Reading a nanobody interface on the Actinoplanes single-stranded DNA-binding protein

The site examined here poses a mixed chemical problem. A greasy phenylalanine on a strand needs cover, a neighboring loop offers polar groups and exposed backbone, and a nearby helix carries a cluster of acids. A binder has to satisfy all three at once. The target is the single-stranded DNA-binding protein from Actinoplanes, and the binder is a nanobody. Both the structures and the verdicts below come from computation; nobody has measured binding.

Target sequence: MHQHILSGRLGRQPQLRFTNTSGAAVCNLALAHDRWIRDANDQWEKVGTQWYDVTVWGELAERCSEYAKGTKVIVNLRDDLKPRTFRRGDGTVGVALEVTANTVEAMQERQPKDDDAATEPPIDAYEPQEHELASAA
Starting nanobody: QVQLVESGGGLVQAGGSLRLSCAASGSIFSDNTVGWYRQAPGKQRDFLAVITDKDKLYYADSVKGRFTISRDNAKNTAYLQMNSLKVEDTAVYYCAAKERGYLGFGYWGQGTQVTVSS

Co-folded model of the target and the binder:
Amino acid sequence: MHQHILSGRLGRQPQLRFTNTSGAAVCNLALAHDRWIRDANDQWEKVGTQWYDVTVWGELAERCSEYAKGTKVIVNLRDDLKPRTFRRGDGTVGVALEVTANTVEAMQERQPKDDDAATEPPIDAYEPQEHELASAA
Amino acid sequence: QVQLVESGGGLVQAGGSLRLSCAASGSIFSDNTVGWYRQAPGKQRDFLAVITDKDKLYYADSVKGRFTISRDNAKNTAYLQMNSLKVEDTAVYYCAAKERGYLGFGYWGQGTQVTVSS
Repeated sequence: MHQHILSGRLGRQPQLRFTNTSGAAVCNLALAHDRWIRDANDQWEKVGTQWYDVTVWGELAERCSEYAKGTKVIVNLRDDLKPRTFRRGDGTVGVALEVTANTVEAMQERQPKDDDAATEPPIDAYEPQEHELASAA
Repeated sequence: QVQLVESGGGLVQAGGSLRLSCAASGSIFSDNTVGWYRQAPGKQRDFLAVITDKDKLYYADSVKGRFTISRDNAKNTAYLQMNSLKVEDTAVYYCAAKERGYLGFGYWGQGTQVTVSS
């Protein structure tokens, strides 16, 4: 059994789309997964952010499209991660991991976090094709 | 068996309006997602609008504010109201329906021609 489960925050409002071929609902989630360490003063320090360009399909896509920017989610991902480069606003290159999610659930949260705005979401969103639906099932 | 039949197409002047209808042979629309697509000559088929089984509405950016999807479940009919038509809206227009539990549209009409003249 092979499972990929992680949590992160949405870097932008998800947008629901419908494919031109079959009309399947699809949504891309810009998911930021932050890494934290405790420093020498026993304080939390963010040391990096890994971006995931998460594709969801069908009723899951419809539900996820209602999430807001900053929503914290837990995702169950397929094991078909593909790296994609993107250009940041300052011209430097970042890497996002493209992947399809099997499940997405919103996590309970008391209040927004100010430290969630450390990096930009990827600009060039991956455009999934309908032949990739078979790998998502 | 379920069939979808589009009607209301034709020739219209730019800036004009048309209302397309999609009639189903059966009670397909009350529990299903209904959508409208178009295909211009030599182009890929384009998504236009959808009304979900929960009556949520989604539109392509190119038609937002000009086109309105609706349905009348008592008449088993869906509609696409098209306003402020442009020459680039010239295409064959298709309605489609998706049963609950399916990922994509399983039922498609034969299409109706819309021609917008300048």

In the starting model, the binder's framework residues Y37, R45 and F47 hold the target's F18-to-T21 stretch. In CDR2, V50 and Y58 cover F18, K56 forms a salt bridge with E66, and D53 sits near E59 and E62, like charge facing like. In CDR3, F105 lies against G23. Each design below is compared with the baseline, meaning the best design so far.

Q: What happens when two CDR2 residues become aliphatic, K56→I and Y58→L?

A: The design underperforms the baseline in silico, so the baseline stays. Before the change, K56 pairs with the target's E66, and Y58 packs against L16 and F18. The model gives no trustworthy placement for the new side chains. Isoleucine has no charge to offer E66, which may contribute, but the two substitutions are not separated.

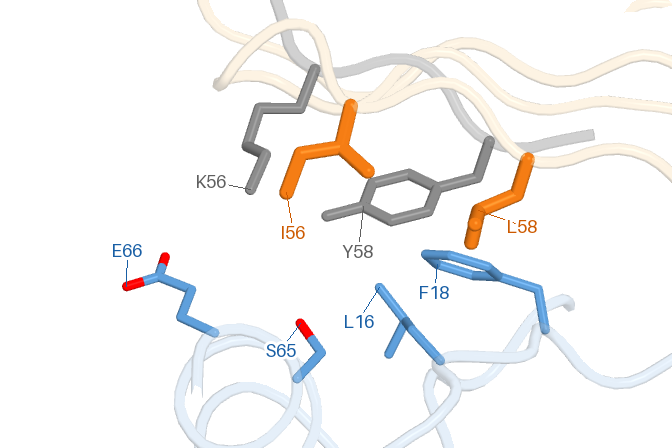
Y58→L and K56→I, shown with target residues L16, F18, S65 and E66; the old side chains are gray, the new ones orange and the target blue. In every panel, a dashed line is a polar contact in that particular model; a bond that most other predictions lack is treated as absent in the text.

Q: How does the baseline respond to K56→R in CDR2 together with F105→V in CDR3?

A: This pair is predicted to be strongly damaging, and the baseline is kept. K56 starts in its salt bridge with E66, while F105 packs on G23 and shares a backbone-to-backbone hydrogen bond with S22. The variant's pose is too uncertain to read. Arginine keeps the positive charge, so lost charge does not explain the result.

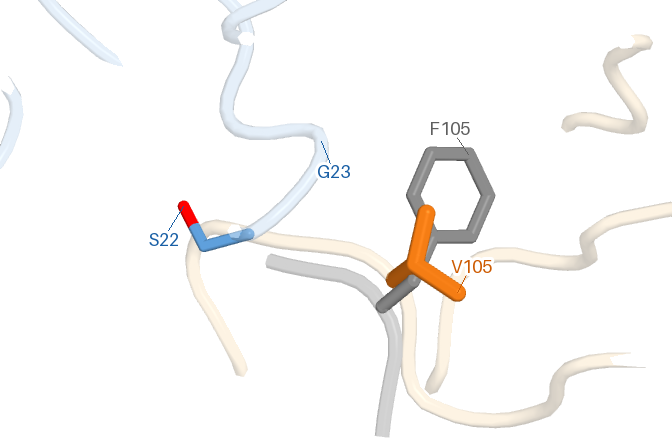
F105→V, shown beside target residues S22 and G23.

Q: What do four substitutions do together: Y58→M in CDR2, with R100→A, G104→N and F105→V in CDR3?

A: Predicted affinity decreases sharply; the baseline holds. Y58 loses its tyrosine ring over L16 and F18, and F105 its place by S22 and G23. R100 is only loosely near E59, and G104 only loosely near S22, G23 and A24. No reliable new contacts can be described. Removing R100's positive charge near an acid may hurt, though any of the four could be responsible.

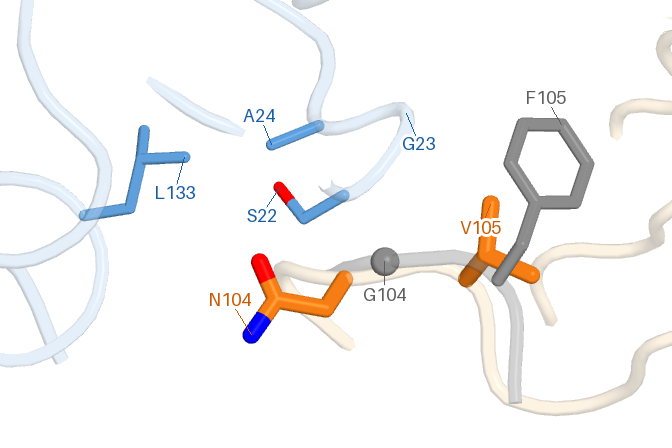
F105→V and G104→N, with target residues S22, G23, A24 and L133.

Q: What is the effect of K56→I and Y58→N in CDR2 with L103→I and F105→L in CDR3?

A: The combination is computed to be unfavorable, and the baseline is unchanged. It replaces K56, the partner of E66; Y58, which covers L16 and F18; and F105, which packs on G23. L103 has only slight contact with G23, A24, A25 and G58. Again the new pose is unreliable. Loss of the charge facing E66 is one plausible factor among four changes.

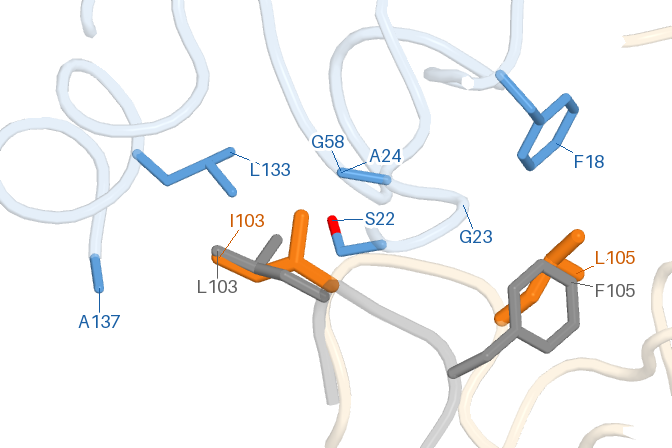
L103→I and F105→L, with target residues including F18, S22, G23, A24 and G58.

Q: What follows from Y58→N in CDR2 plus Y102→E, G104→Q and F105→V in CDR3?

A: The design outperforms the baseline in silico by a large margin and becomes the new baseline. The binder settles into a shifted pose. N58 now packs on Q15 and L16, and its side chain hydrogen-bonds to L16's backbone. Q104 packs on S22 and A24, V105 packs on F18 and G23 with a backbone hydrogen bond to G23, and E102, formerly a tyrosine without steady contact, comes loosely near G58 and E59. T33 gains F18 and a hydrogen bond to E62, while K56 loses its salt bridge with E66. Glutamine offers a side chain where glycine has none, which may help, but the credit belongs to the group.

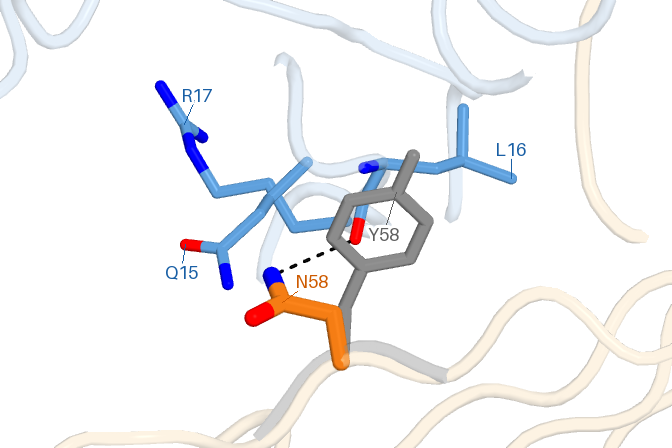
Y58→N, with the old binder laid onto the new pose, near target residues Q15, L16 and R17.

Q: How does the new baseline take K54→T and N58→Y in CDR2 with K98→R and V105→F in CDR3?

A: Predicted affinity falls heavily, so this design is not carried forward. K54's packing and salt bridge with E66 disappear. Y58 returns to L16 and F18, and F105 to S22 and G23. R98 keeps the salt bridge with E62 but not K98's packing on F18 and A25. The pose shifts again: K56 regains E66, while T33 loses both F18 and E62. Threonine's lack of charge at position 54 may matter, but the changes come as a set.

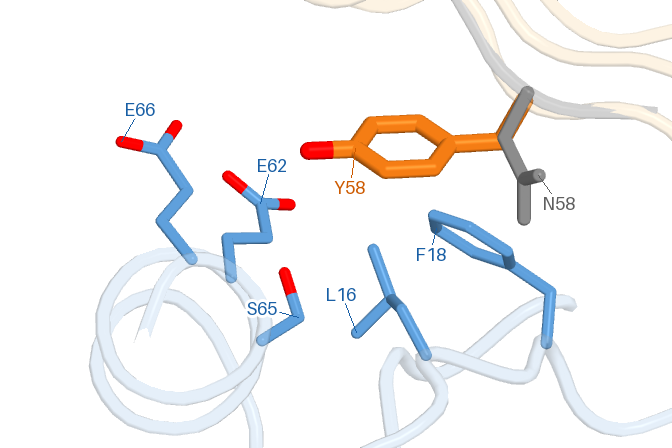
N58→Y, with the old binder laid onto the new pose, near target residues L16, F18, E62, S65 and E66.

Q: What do G35→L in CDR1, N58→S in CDR2 and V105→I in CDR3 do?

A: Together they are predicted to be highly damaging, leaving the baseline in place. L35 does gain packing on F18, where G35 made only slight contact. S58 keeps the hydrogen bond to L16's backbone but loses Q15. I105 keeps G23 but loses F18 and the backbone hydrogen bond. T33's hydrogen bond to E62 also goes. Leucine is far larger than glycine and may crowd its neighbors.

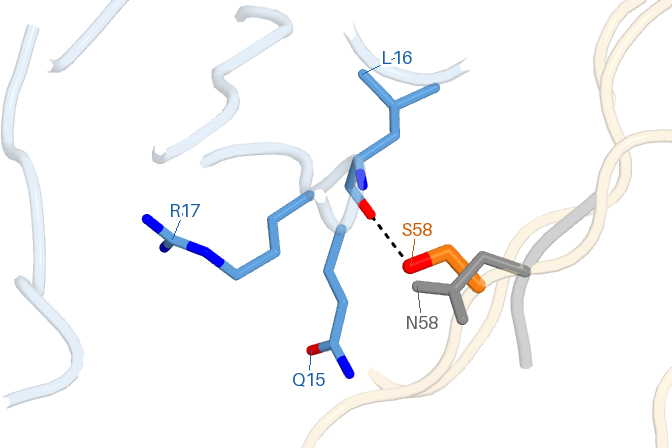
N58→S, with target residues Q15, L16 and R17.

Q: What does the baseline gain or lose with N32→L in CDR1 and K56→R in CDR2?

A: The design greatly underperforms in silico, and the baseline remains. Position 32 has no steady target contact with either residue. R56 still packs on E66, as K56 does, and adds a side-chain hydrogen bond to S65's backbone. Elsewhere, T33 loses its hydrogen bond to E62, and Y37 its packing on F18 and N20. The local contacts at position 56 do not explain the drop.

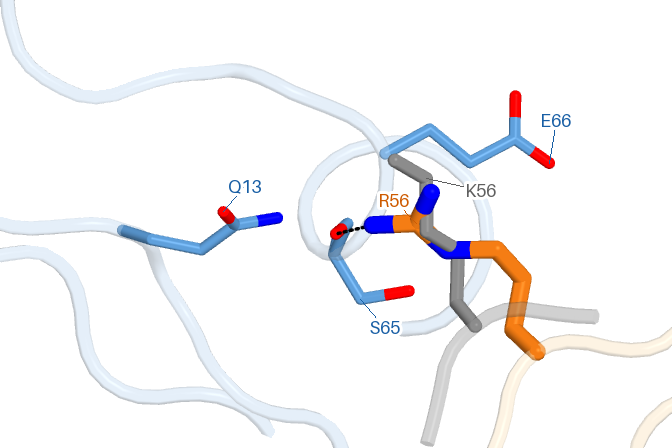
K56→R, with target residues Q13, S65 and E66.

Q: What if N32→L and K56→R are joined by G101→A in CDR3?

A: This trio is computed to be favorable and becomes the baseline. L32 still touches nothing steadily, R56 sits loosely near Q13, S65 and E66, and A101 stays only loosely near E59, as G101 was. R100 now packs on E62 and forms a salt bridge with it. The previous design differs only by lacking G101→A, so that substitution makes the difference in this company. Alanine is less flexible than glycine and may steady the loop.

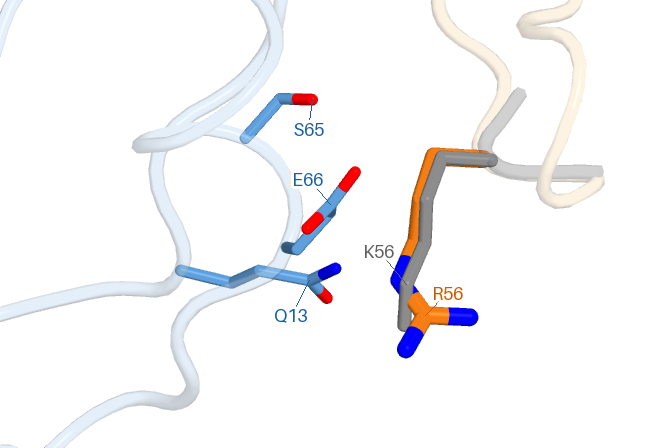
K56→R in the design that also carries G101→A, with target residues Q13, S65 and E66.

Q: How do K98→V and V105→N, both in CDR3, fare?

A: They are predicted to be severely damaging, and the baseline stands. K98 packs on F18, A25 and G58 and forms a salt bridge with E62; V105 packs on F18 and G23. The variant has no dependable pose. Valine cannot replace lysine's charge opposite E62, a likely but unisolated factor.

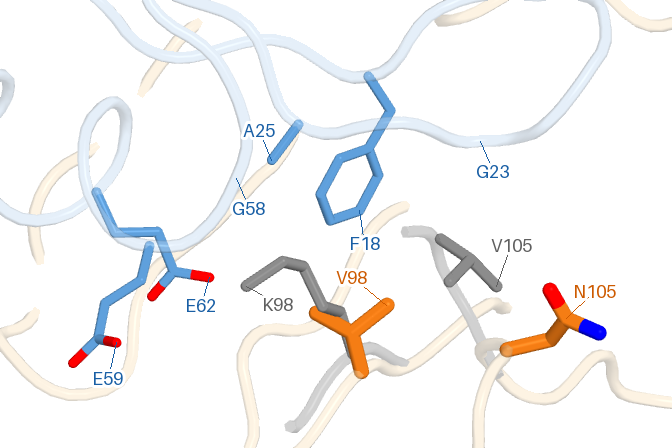
K98→V and V105→N, laid onto the earlier design's pose, with target residues F18, G23, A25, G58, E59 and E62.

Q: What changes with D55→G and L57→T in CDR2?

A: Predicted affinity increases, and this design becomes the baseline. Neither original residue has a steady target contact; G55 has none either, and T57 comes only loosely near Q15. R56, between them, gains a side-chain hydrogen bond to E66's backbone. Removing a negative charge from a loop that faces an acidic helix may help, though the contacts do not show it directly.

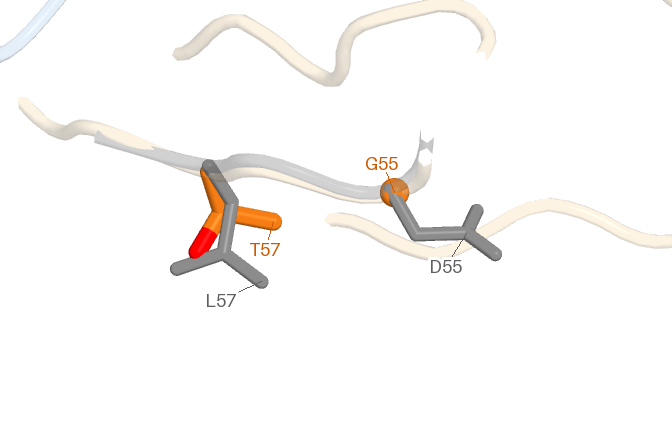
L57→T and D55→G, with no target residue close enough to be drawn.

Q: What is the result of Q104→G and V105→F in CDR3?

A: The pair is computed to be very unfavorable; the baseline is retained. F105 keeps V105's contacts with F18 and G23, including the backbone hydrogen bond. G104 gives up the packing on S22 and A24. Y37 also loses F18, F47 loses R17, and V50 loses L16. Glycine's missing side chain probably contributes.

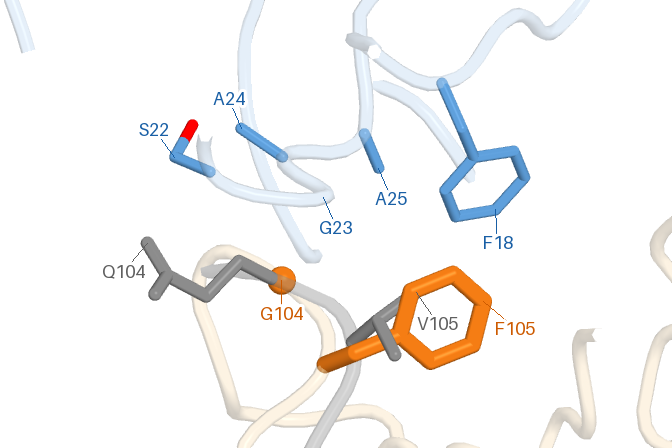
V105→F and Q104→G, with target residues F18, S22, G23, A24 and A25.

Q: Can the baseline absorb T33→Y in CDR1, R56→N in CDR2 and R100→Y in CDR3?

A: In the prediction it cannot: the design falls far below the baseline, which stays. T33 packs on F18 and hydrogen-bonds to E62, R56 holds E66, and R100 forms salt bridges with E62 and E66. The new pose cannot be trusted. Two positive charges facing acids are lost, a probable cause, though the bulkier Y33 is not ruled out.

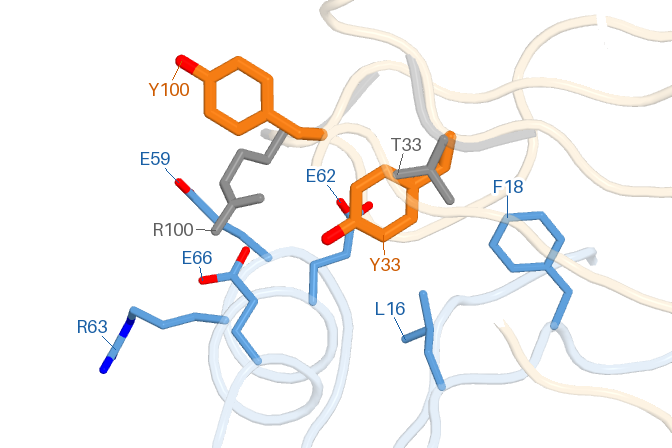
T33→Y and R100→Y, laid onto the earlier design's pose, with target residues including F18, E59, E62 and E66.

Q: What do N58→W in CDR2 and R100→M and E102→Q in CDR3 bring?

A: They bring a large predicted loss, and the baseline is kept. N58 packs on Q15 and L16 and hydrogen-bonds to L16's backbone; R100 bridges to E62 and E66; E102 is only loosely near G58 and E59. No confident new contacts emerge. Tryptophan is much larger than asparagine and may not fit, but the three effects are entangled.

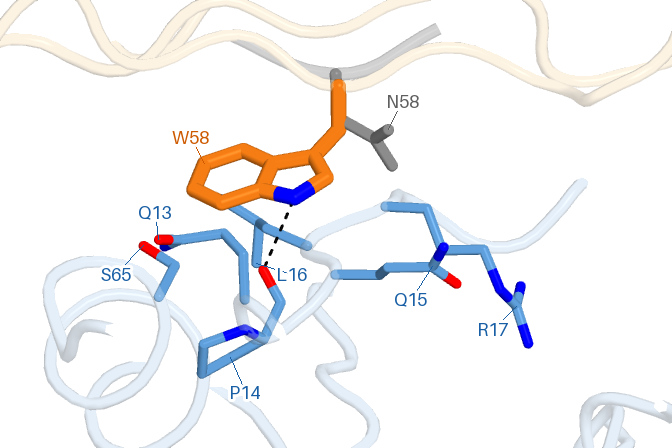
N58→W, with target residues including Q13, Q15, L16 and S65.

Q: What is the outcome of K54→R in CDR2 with L103→F in CDR3?

A: The pair is predicted to be tolerated, performing about the same, so the baseline stays. R54 keeps K54's packing on E66 and adds a salt bridge. F103 keeps the backbone hydrogen bond with A25 and adds packing on A24, W57 and G58. K98, however, loses G58. Arginine preserves lysine's charge, which fits the neutral result; extra contacts bring no predicted gain.

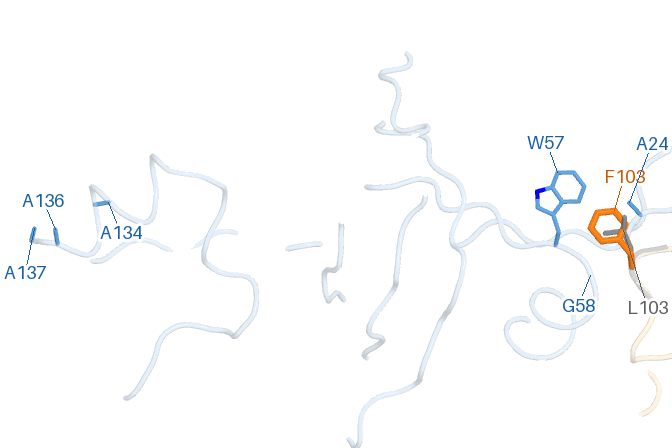
L103→F, with target residues including A24, W57 and G58.

The overall best is therefore the baseline set by D55→G and L57→T. It is predicted to be far better than the start.

Final nanobody: QVQLVESGGGLVQAGGSLRLSCAASGSIFSDLTVGWYRQAPGKQRDFLAVITDKGRTNYADSVKGRFTISRDNAKNTAYLQMNSLKVEDTAVYYCAAKERAELQVGYWGQGTQVTVSS

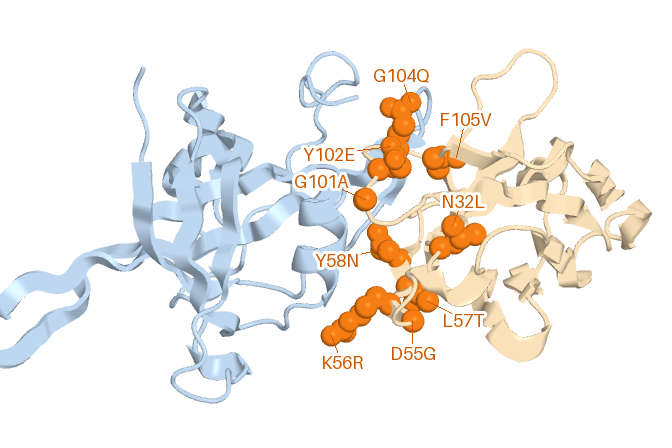
The whole final complex, with the target pale blue, the binder pale orange and the side chains that differ from the start as orange spheres.

What does this target want from a binder? The predictions favor cover for F18, shared by T33, Y37, F47, V50, K98 and V105. They also favor positive charge facing the acids: K98 and R100 toward E62, and K54 and R56 toward E66. Uncharged replacements at these four positions appear only in losing designs, always alongside other changes. Charge alone is not enough, since K98→R and K56→R also appear in losing sets.

Along the loop and strand, the best model uses a small polar N58 at L16, a Q104 that packs on S22 and A24, and a compact V105 by F18 and G23. These choices depend on their company: N58 and V105 also occur in losing designs. Larger residues at position 58, and glycine at 104 once Q104 is in place, are best avoided. Only G101→A has its effect isolated, and only beside L32 and R56. The rest are leads to test one at a time.